Substitutions in a minibinder against YvdT

Target, the putative HTH-type transcriptional regulator YvdT from Ruminiclostridium: MPKNLTNVKEDILAVTRQMIKETGYSELNIRNIAARCGVATGTVYNYYSSKNQIIAEILLNEWNLMLRRVDQSTRHSAPRIDKLKIIYDELNNFMINVHGKWFQTHPVENTEEMNVSKLNEKRKLLRNQISEKVLALVQPAAEKKQHSREAVDISDIIAHVLISYSNEEAEFSRLKPALAALLEQLADASI

Starting binder, 65 residues: MKAIEELEKIFYDETLKKLSKLSPDKSEKTLKKLEKLIKAAYENGILKYFNFYILYIFVDGDVKI

In silico complex, binder last:
Amino acid sequence: MPKNLTNVKEDILAVTRQMIKETGYSELNIRNIAARCGVATGTVYNYYSSKNQIIAEILLNEWNLMLRRVDQSTRHSAPRIDKLKIIYDELNNFMINVHGKWFQTHPVENTEEMNVSKLNEKRKLLRNQISEKVLALVQPAAEKKQHSREAVDISDIIAHVLISYSNEEAEFSRLKPALAALLEQLADASI
Amino acid sequence: MKAIEELEKIFYDETLKKLSKLSPDKSEKTLKKLEKLIKAAYENGILKYFNFYILYIFVDGDVKI
């Protein structure tokens, strides 16, 4: 579809996304993004204060699309272990697309101290979103009741395992025996 | 210790704590399988390289999740 010239923000996101695919993260800067959009550098700064703010919005949009695909793909009747595989495969697809296609060249490692508390805060938020998808499998809501603390803790543990192994290398078959055994021990409690 | 390693240890310790609080009616064999998976991920540093960049971008980009 032709783009409206007043949709500069959408153009910045689309152009930046394409530039990441072509040249990677480390070669991005606001000046190059503006040039590719056909706008002044100051115009980009009206919307974003840094390249990382642009990239963060792109990554969050990809993450949210992944969560929507999880919802759509787990809606149907299927064994709980098969639904955990769906979540894992979607996480893996997200990680492979980001790692293998966006950061193929290693950015120079930042030698400055990072704020670990803020990193952990973001990590918890992302994990909690996955844990919520898992919780629906662990303790389906048949009535308007609060989930048990144990179901929440189990869901957090499962989410940790799925996220930890959603690196590009690990097959679900490595995780399945432990996850299936845990789910079998919970089956009667969920009914 | 690098921020990556510190972050991984925090998350690992928190998850093992949750695992230790699970009801005693879960089989010891099942809990040991989960523990081995969690420890293997931590020892291999699976998250340190990849997820650090995602988290760093979310922090530096000031995105609201």

The site is mostly helical. Binder helix 1 runs from target V116 and R123 toward I157 and H160, and the following loop meets target E150 and Q185. Helix 2 lies against target Y165 and A178, while helix 3 and the tail cover a largely nonpolar target surface around L59, M95 and L126.

All structures and outcomes here reflect a prediction model's view, not a lab measurement. Substitutions are in the binder, and each mutant is built on and compared with the working design, the best so far.

The verdict on K18H+V63L is strongly destabilizing for predicted binding. Histidine gains a hydrogen bond to target H160 but gives up the lysine's salt bridges to target D153 and D156, and the binder loop loses its bonds to target E150. In the tail, L63 keeps valine's contacts, so the lost charge is the likelier cause, though it is not isolated.

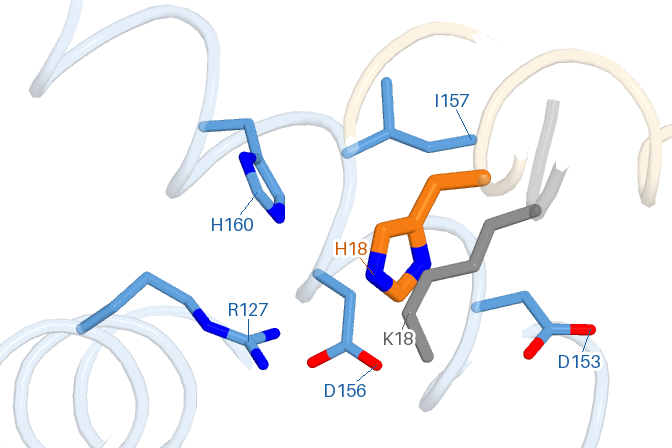
K18H near target D153, D156 and H160, with the old side chain gray, the new one orange and target residues blue. Dashes in these pictures mark polar contacts in a single prediction; some don't hold up in repeat predictions, and the text doesn't count them.

The Y49D mutant's predicted grip is far looser. In helix 3, a tyrosine that only grazes target H99 becomes an aspartate paired with target R123. The distant loop loses its bonds to target E150, suggesting that the new salt bridge comes at the expense of the wider fit.

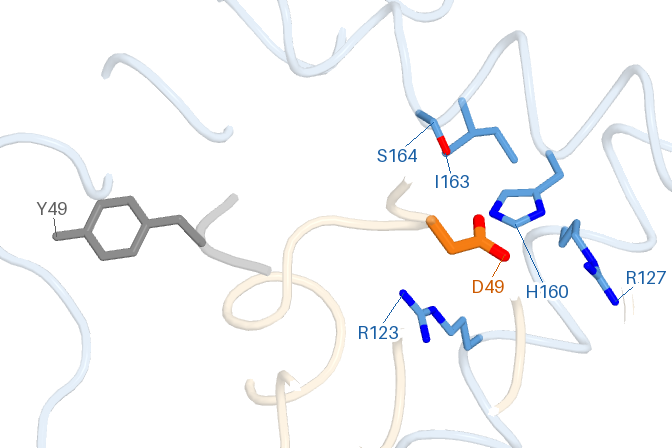
Y49D near target R123, R127 and H160, with the old binder laid onto the new pose.

Given F11W+I65W, computed binding drops. In helix 1, W11 adds a hydrogen bond to target H160 but leaves target R127; at the tail's end, W65 adds target L60. Binder L47 also leaves target S164. The bulkier rings may disturb the fit, but neither can be singled out.

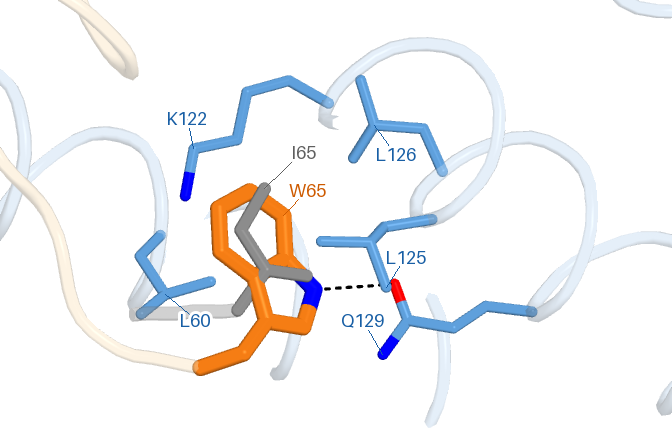
I65W beside target L60, K122, L125 and L126.

With I54L+L55K in place, the target is predicted to be engaged about as well as by the working design. Within helix 3, position 54 moves from target V98 to R123 and L126, while position 55 moves from target K122 and R123 to M114. The exchanges may cancel, and neither substitution is kept.

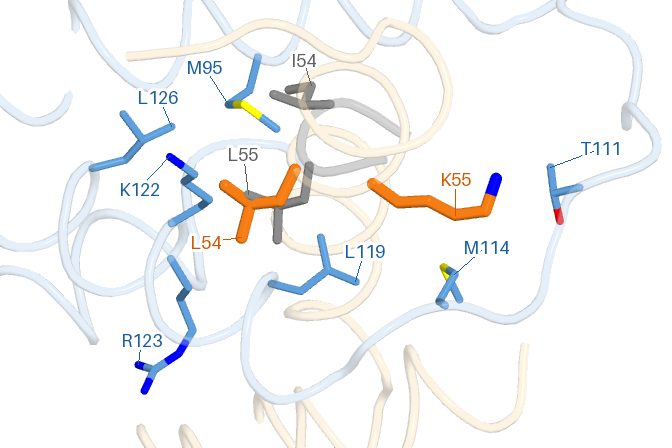
I54L+L55K among target M114, K122, R123 and L126.

Per the model, binding after L34M+L37M moves sharply downward. On helix 2, M34 adds target V161 and L182, while M37 keeps its backbone hydrogen bond to target Y165 but no longer rests against it. The loop loses its bonds to target E150. Flexible methionines may seat this helix less well than branched leucines.

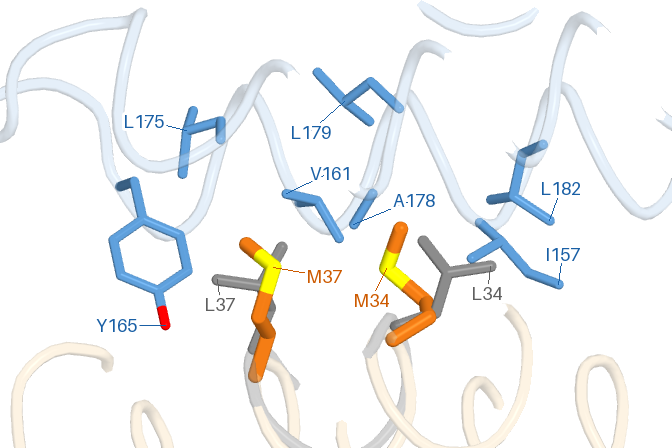
L34M+L37M against target V161, Y165, L175 and L182.

T15S is judged destabilizing for predicted binding. Serine preserves the hydrogen bond from helix 1 to target H160 but loses contact with target I157. Threonine's extra methyl group probably supplies useful packing against that isoleucine.

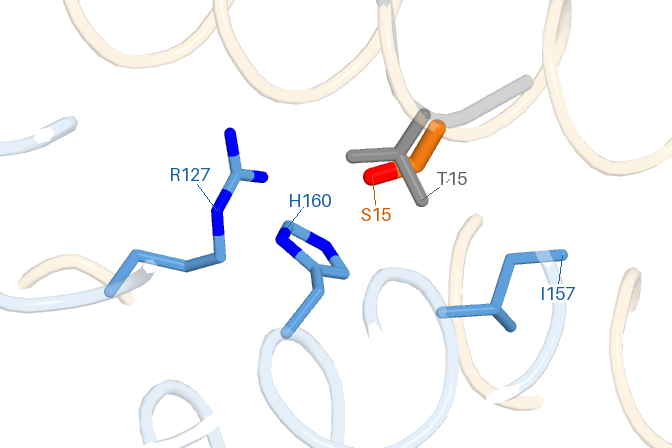
T15S beside target I157 and H160.

The modelled grip of L7D+L22W is much looser. On helix 1, D7 forms a salt bridge with target R123 but gives up target L119. In the loop, W22 touches target E150 and I154 but misses I157. Both replaced leucines had covered nonpolar side chains, and either loss could matter.

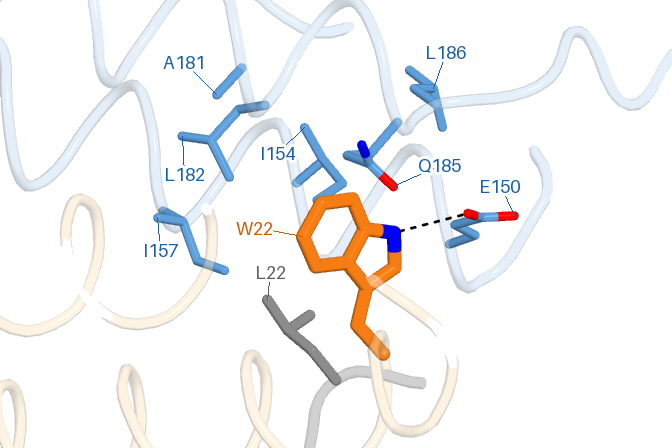
L22W near target E150, I154 and I157.

Predicted binding falls steeply with S23K. The backbone hydrogen bond at this loop position switches from target E150 to Q185. Binder K26 loses its salt bridge to the former, and binder S27 its backbone bond to the latter. The small serine seems to support a loop shape that reaches both.

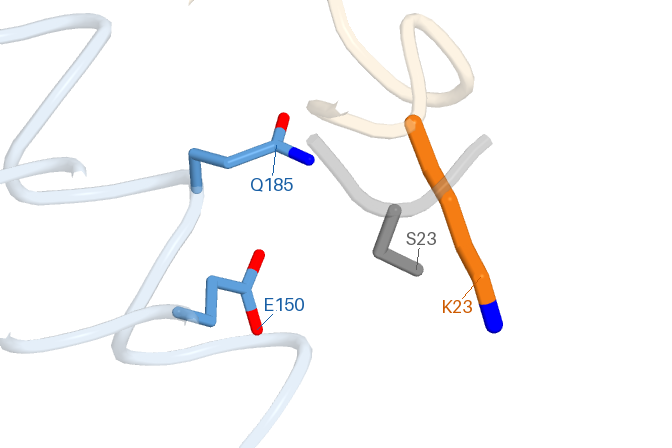
S23K with target E150 and Q185.

With L22Y+I65W, the target is engaged far worse in the prediction. Y22 retains target I154 but, like tryptophan, loses target I157, and loop bonds to target E150 and Q185 disappear. W65 leaves target K122. An aromatic ring may fit poorly at 22, though both examples carry a second substitution.

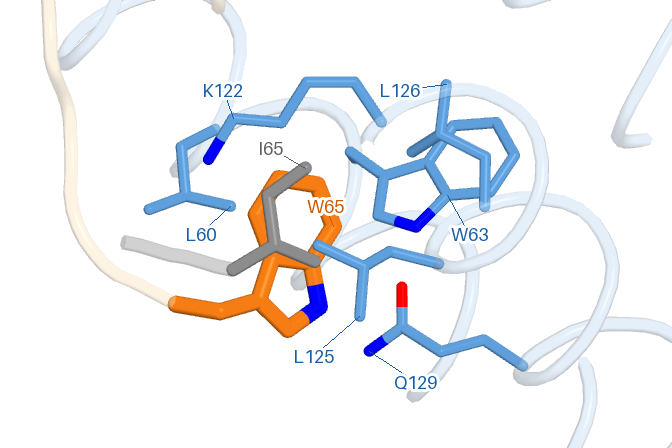
I65W near target L60, L125 and L126.

Per the model, binding after N44E+D60I moves upward. On helix 2, N44 only brushes target R174, whereas the longer, negative glutamate forms a salt bridge with it. On helix 3, I60 stays against target N52 without aspartate's hydrogen bond. The new charge pair is a plausible cause, but is not tested alone. Both substitutions enter the working design.

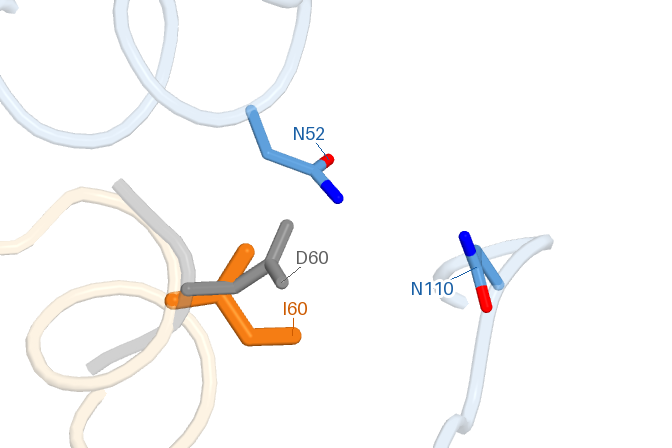
D60I beside target N52 and N110.

The verdict on F11S+A41G is stabilizing for predicted binding. Where the phenylalanine lay along target R123, K124 and R127, serine hydrogen-bonds to target R123 and H160, and binder E14 gains a salt bridge to target R127. On helix 2, G41 keeps the backbone bond to target Y165 but loses alanine's packing. A small residue at 11 may suit its charged surroundings, though the gain belongs to the pair. Both are carried forward.

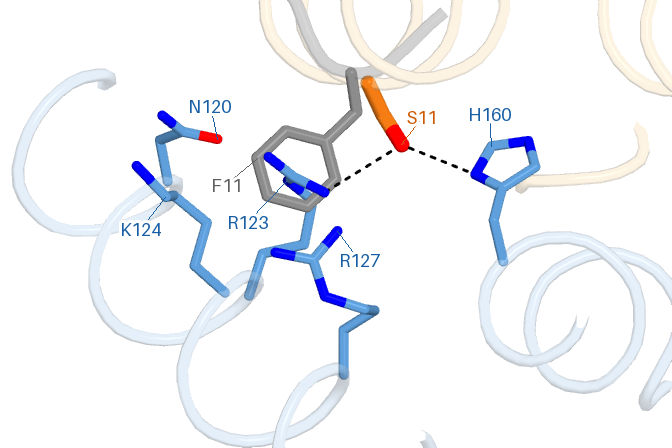
F11S among target R123, K124, R127 and H160.

The expected grip of Y56F+V63I is about as tight as before. Without its hydroxyl, the ring at 56 moves from target V108 and M114 to a patch including target I55, A56 and L59. I63 trades target L60 for E57 and loses the backbone bond to target K122. Gains may offset losses, and the working design stands.

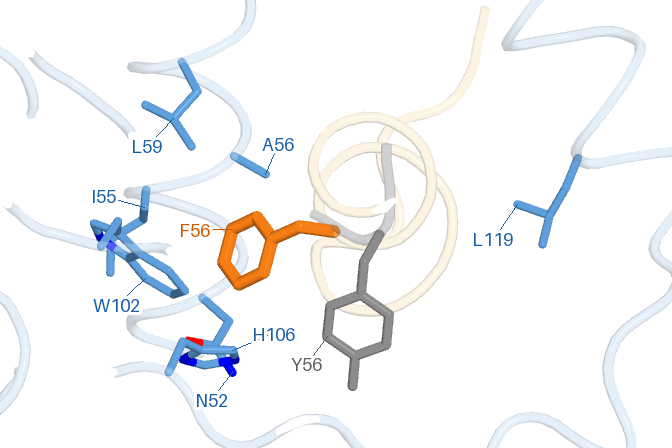
Y56F near target N52, I55, A56, L59 and H106.

Given S11A+Y56F, computed binding stays roughly level. Alanine still touches target R123 but lacks serine's hydrogen bonds, while F56 again settles by target I55 and L59. Those bonds may be dispensable, although the second substitution and a shifted pose blur the comparison. Neither is kept.

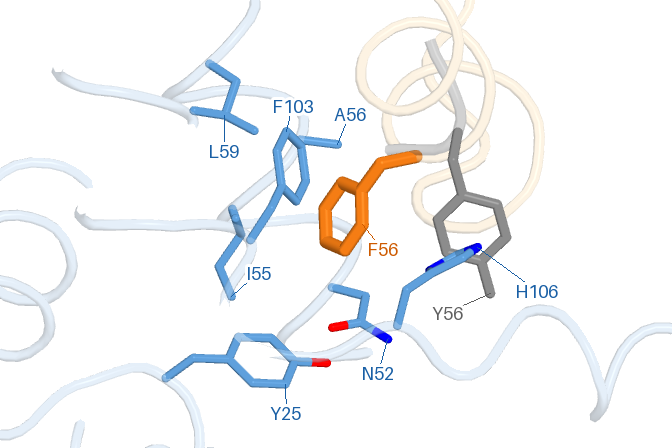
Y56F near target I55, A56, L59 and F103.

With Y53F in place, the target is predicted to be engaged better than by the working design. Tyrosine lies by target F103, P107 and V108, hydrogen-bonded to the V108 backbone. Phenylalanine instead sits among target L59, W63, F94, M95, F103 and L126. Removing the hydroxyl probably lets this helix 3 ring enter a hydrophobic pocket without burying a polar group. Y53F joins the working design.

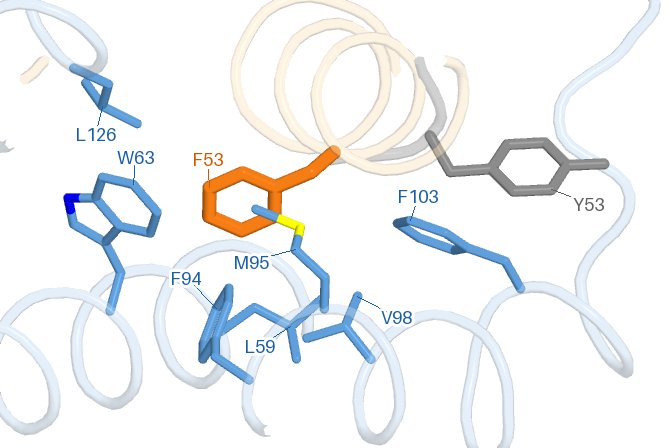
Y53F among target L59, W63, F94, M95, F103 and L126.

Per the model, L22K sends binding far downward. Leucine touches target E150, I154 and I157, whereas lysine finds no lasting partner, and binder T15 loses its contact with target I157 and its hydrogen bond to target H160. Despite the acidic residues nearby, this position appears to need a nonpolar anchor.

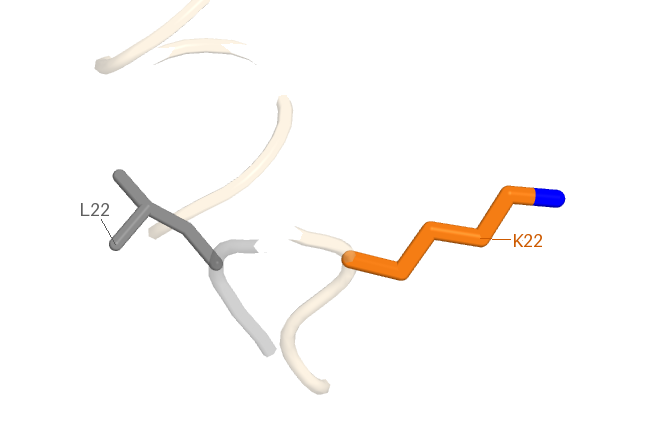
L22K, with the old binder laid onto the new pose and no target residue close enough to draw.

A3L+L55F is judged destabilizing for predicted binding. Early in helix 1, L3 exchanges target M114 for T111, V116 and L119. F55 gives up leucine's contacts with target V108, T111 and M114 and merely skims target L119. Binder L22 and S23 also leave target E150. These losses may outweigh what L3 adds, but neither substitution is isolated.

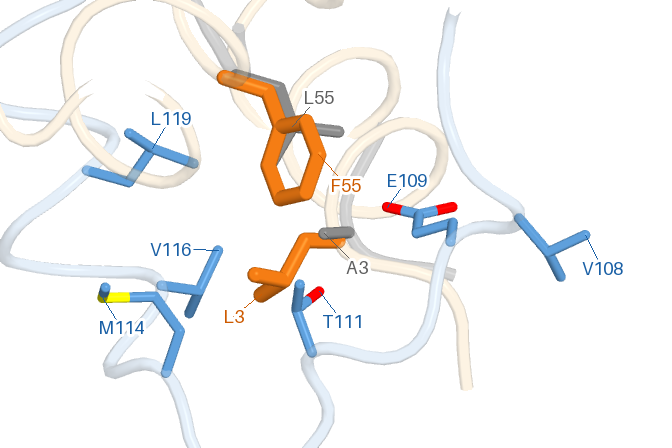
A3L+L55F near target V108, T111, M114, V116 and L119.

The K48S mutant's predicted grip is essentially unchanged. Neither residue at this helix 3 position makes sustained contact with the target, which probably explains the indifference. The substitution is not kept.

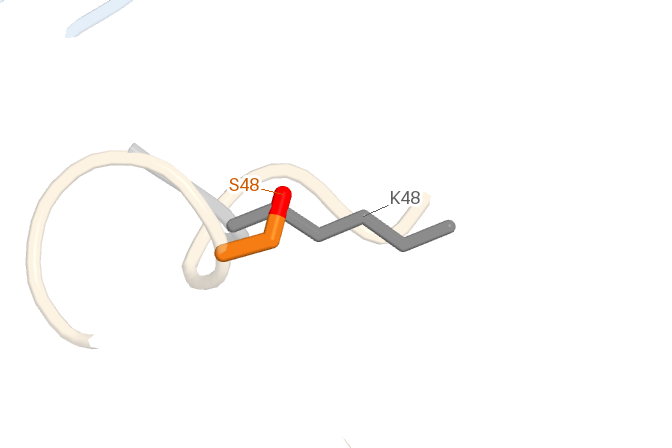
K48S, with no target residue close enough to draw.

The best design overall carries F11S+A41G+N44E+Y53F+D60I. It is predicted to bind far better than the start, with a confidently modelled interface.

Final binder: MKAIEELEKISYDETLKKLSKLSPDKSEKTLKKLEKLIKAGYEEGILKYFNFFILYIFVIGDVKI

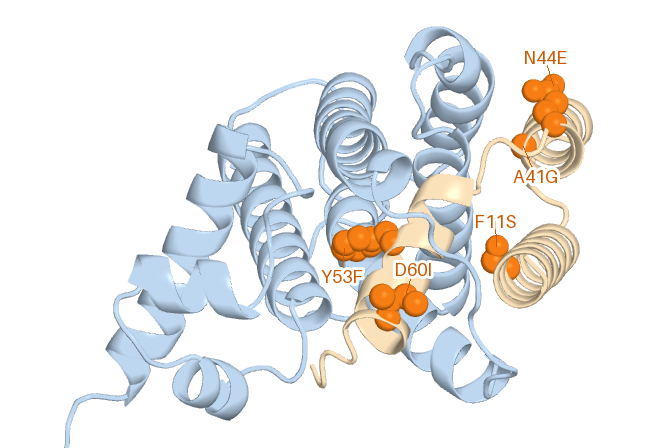
The final complex, with the target pale blue, the binder pale orange and side chains that differ from the start as orange spheres.

The predictions favor a hydrophobic face on helix 3, with binder F53 in the pocket around target W63, F94 and M95, and binder F50 alongside. On helix 1 and the loop, they favor T15 and L22 against target I157, a positive K18 facing target D153 and D156, and S23 and K26 holding target E150. On helix 2, they favor leucines at 34 and 37. A small residue at 11 with glycine at 41 is also favored, as is glutamate at 44, facing target R174, with isoleucine at 60, each supported only as a pair.

The predictions argue against lysine at 22 or 23, serine at 15, aspartate at 49 and, less certainly, aromatic rings at 22 or 55 and tryptophan at 65. Loss of the loop's bonds to target E150 recurs among the poorer mutants, so a new local contact should be weighed against what it displaces elsewhere.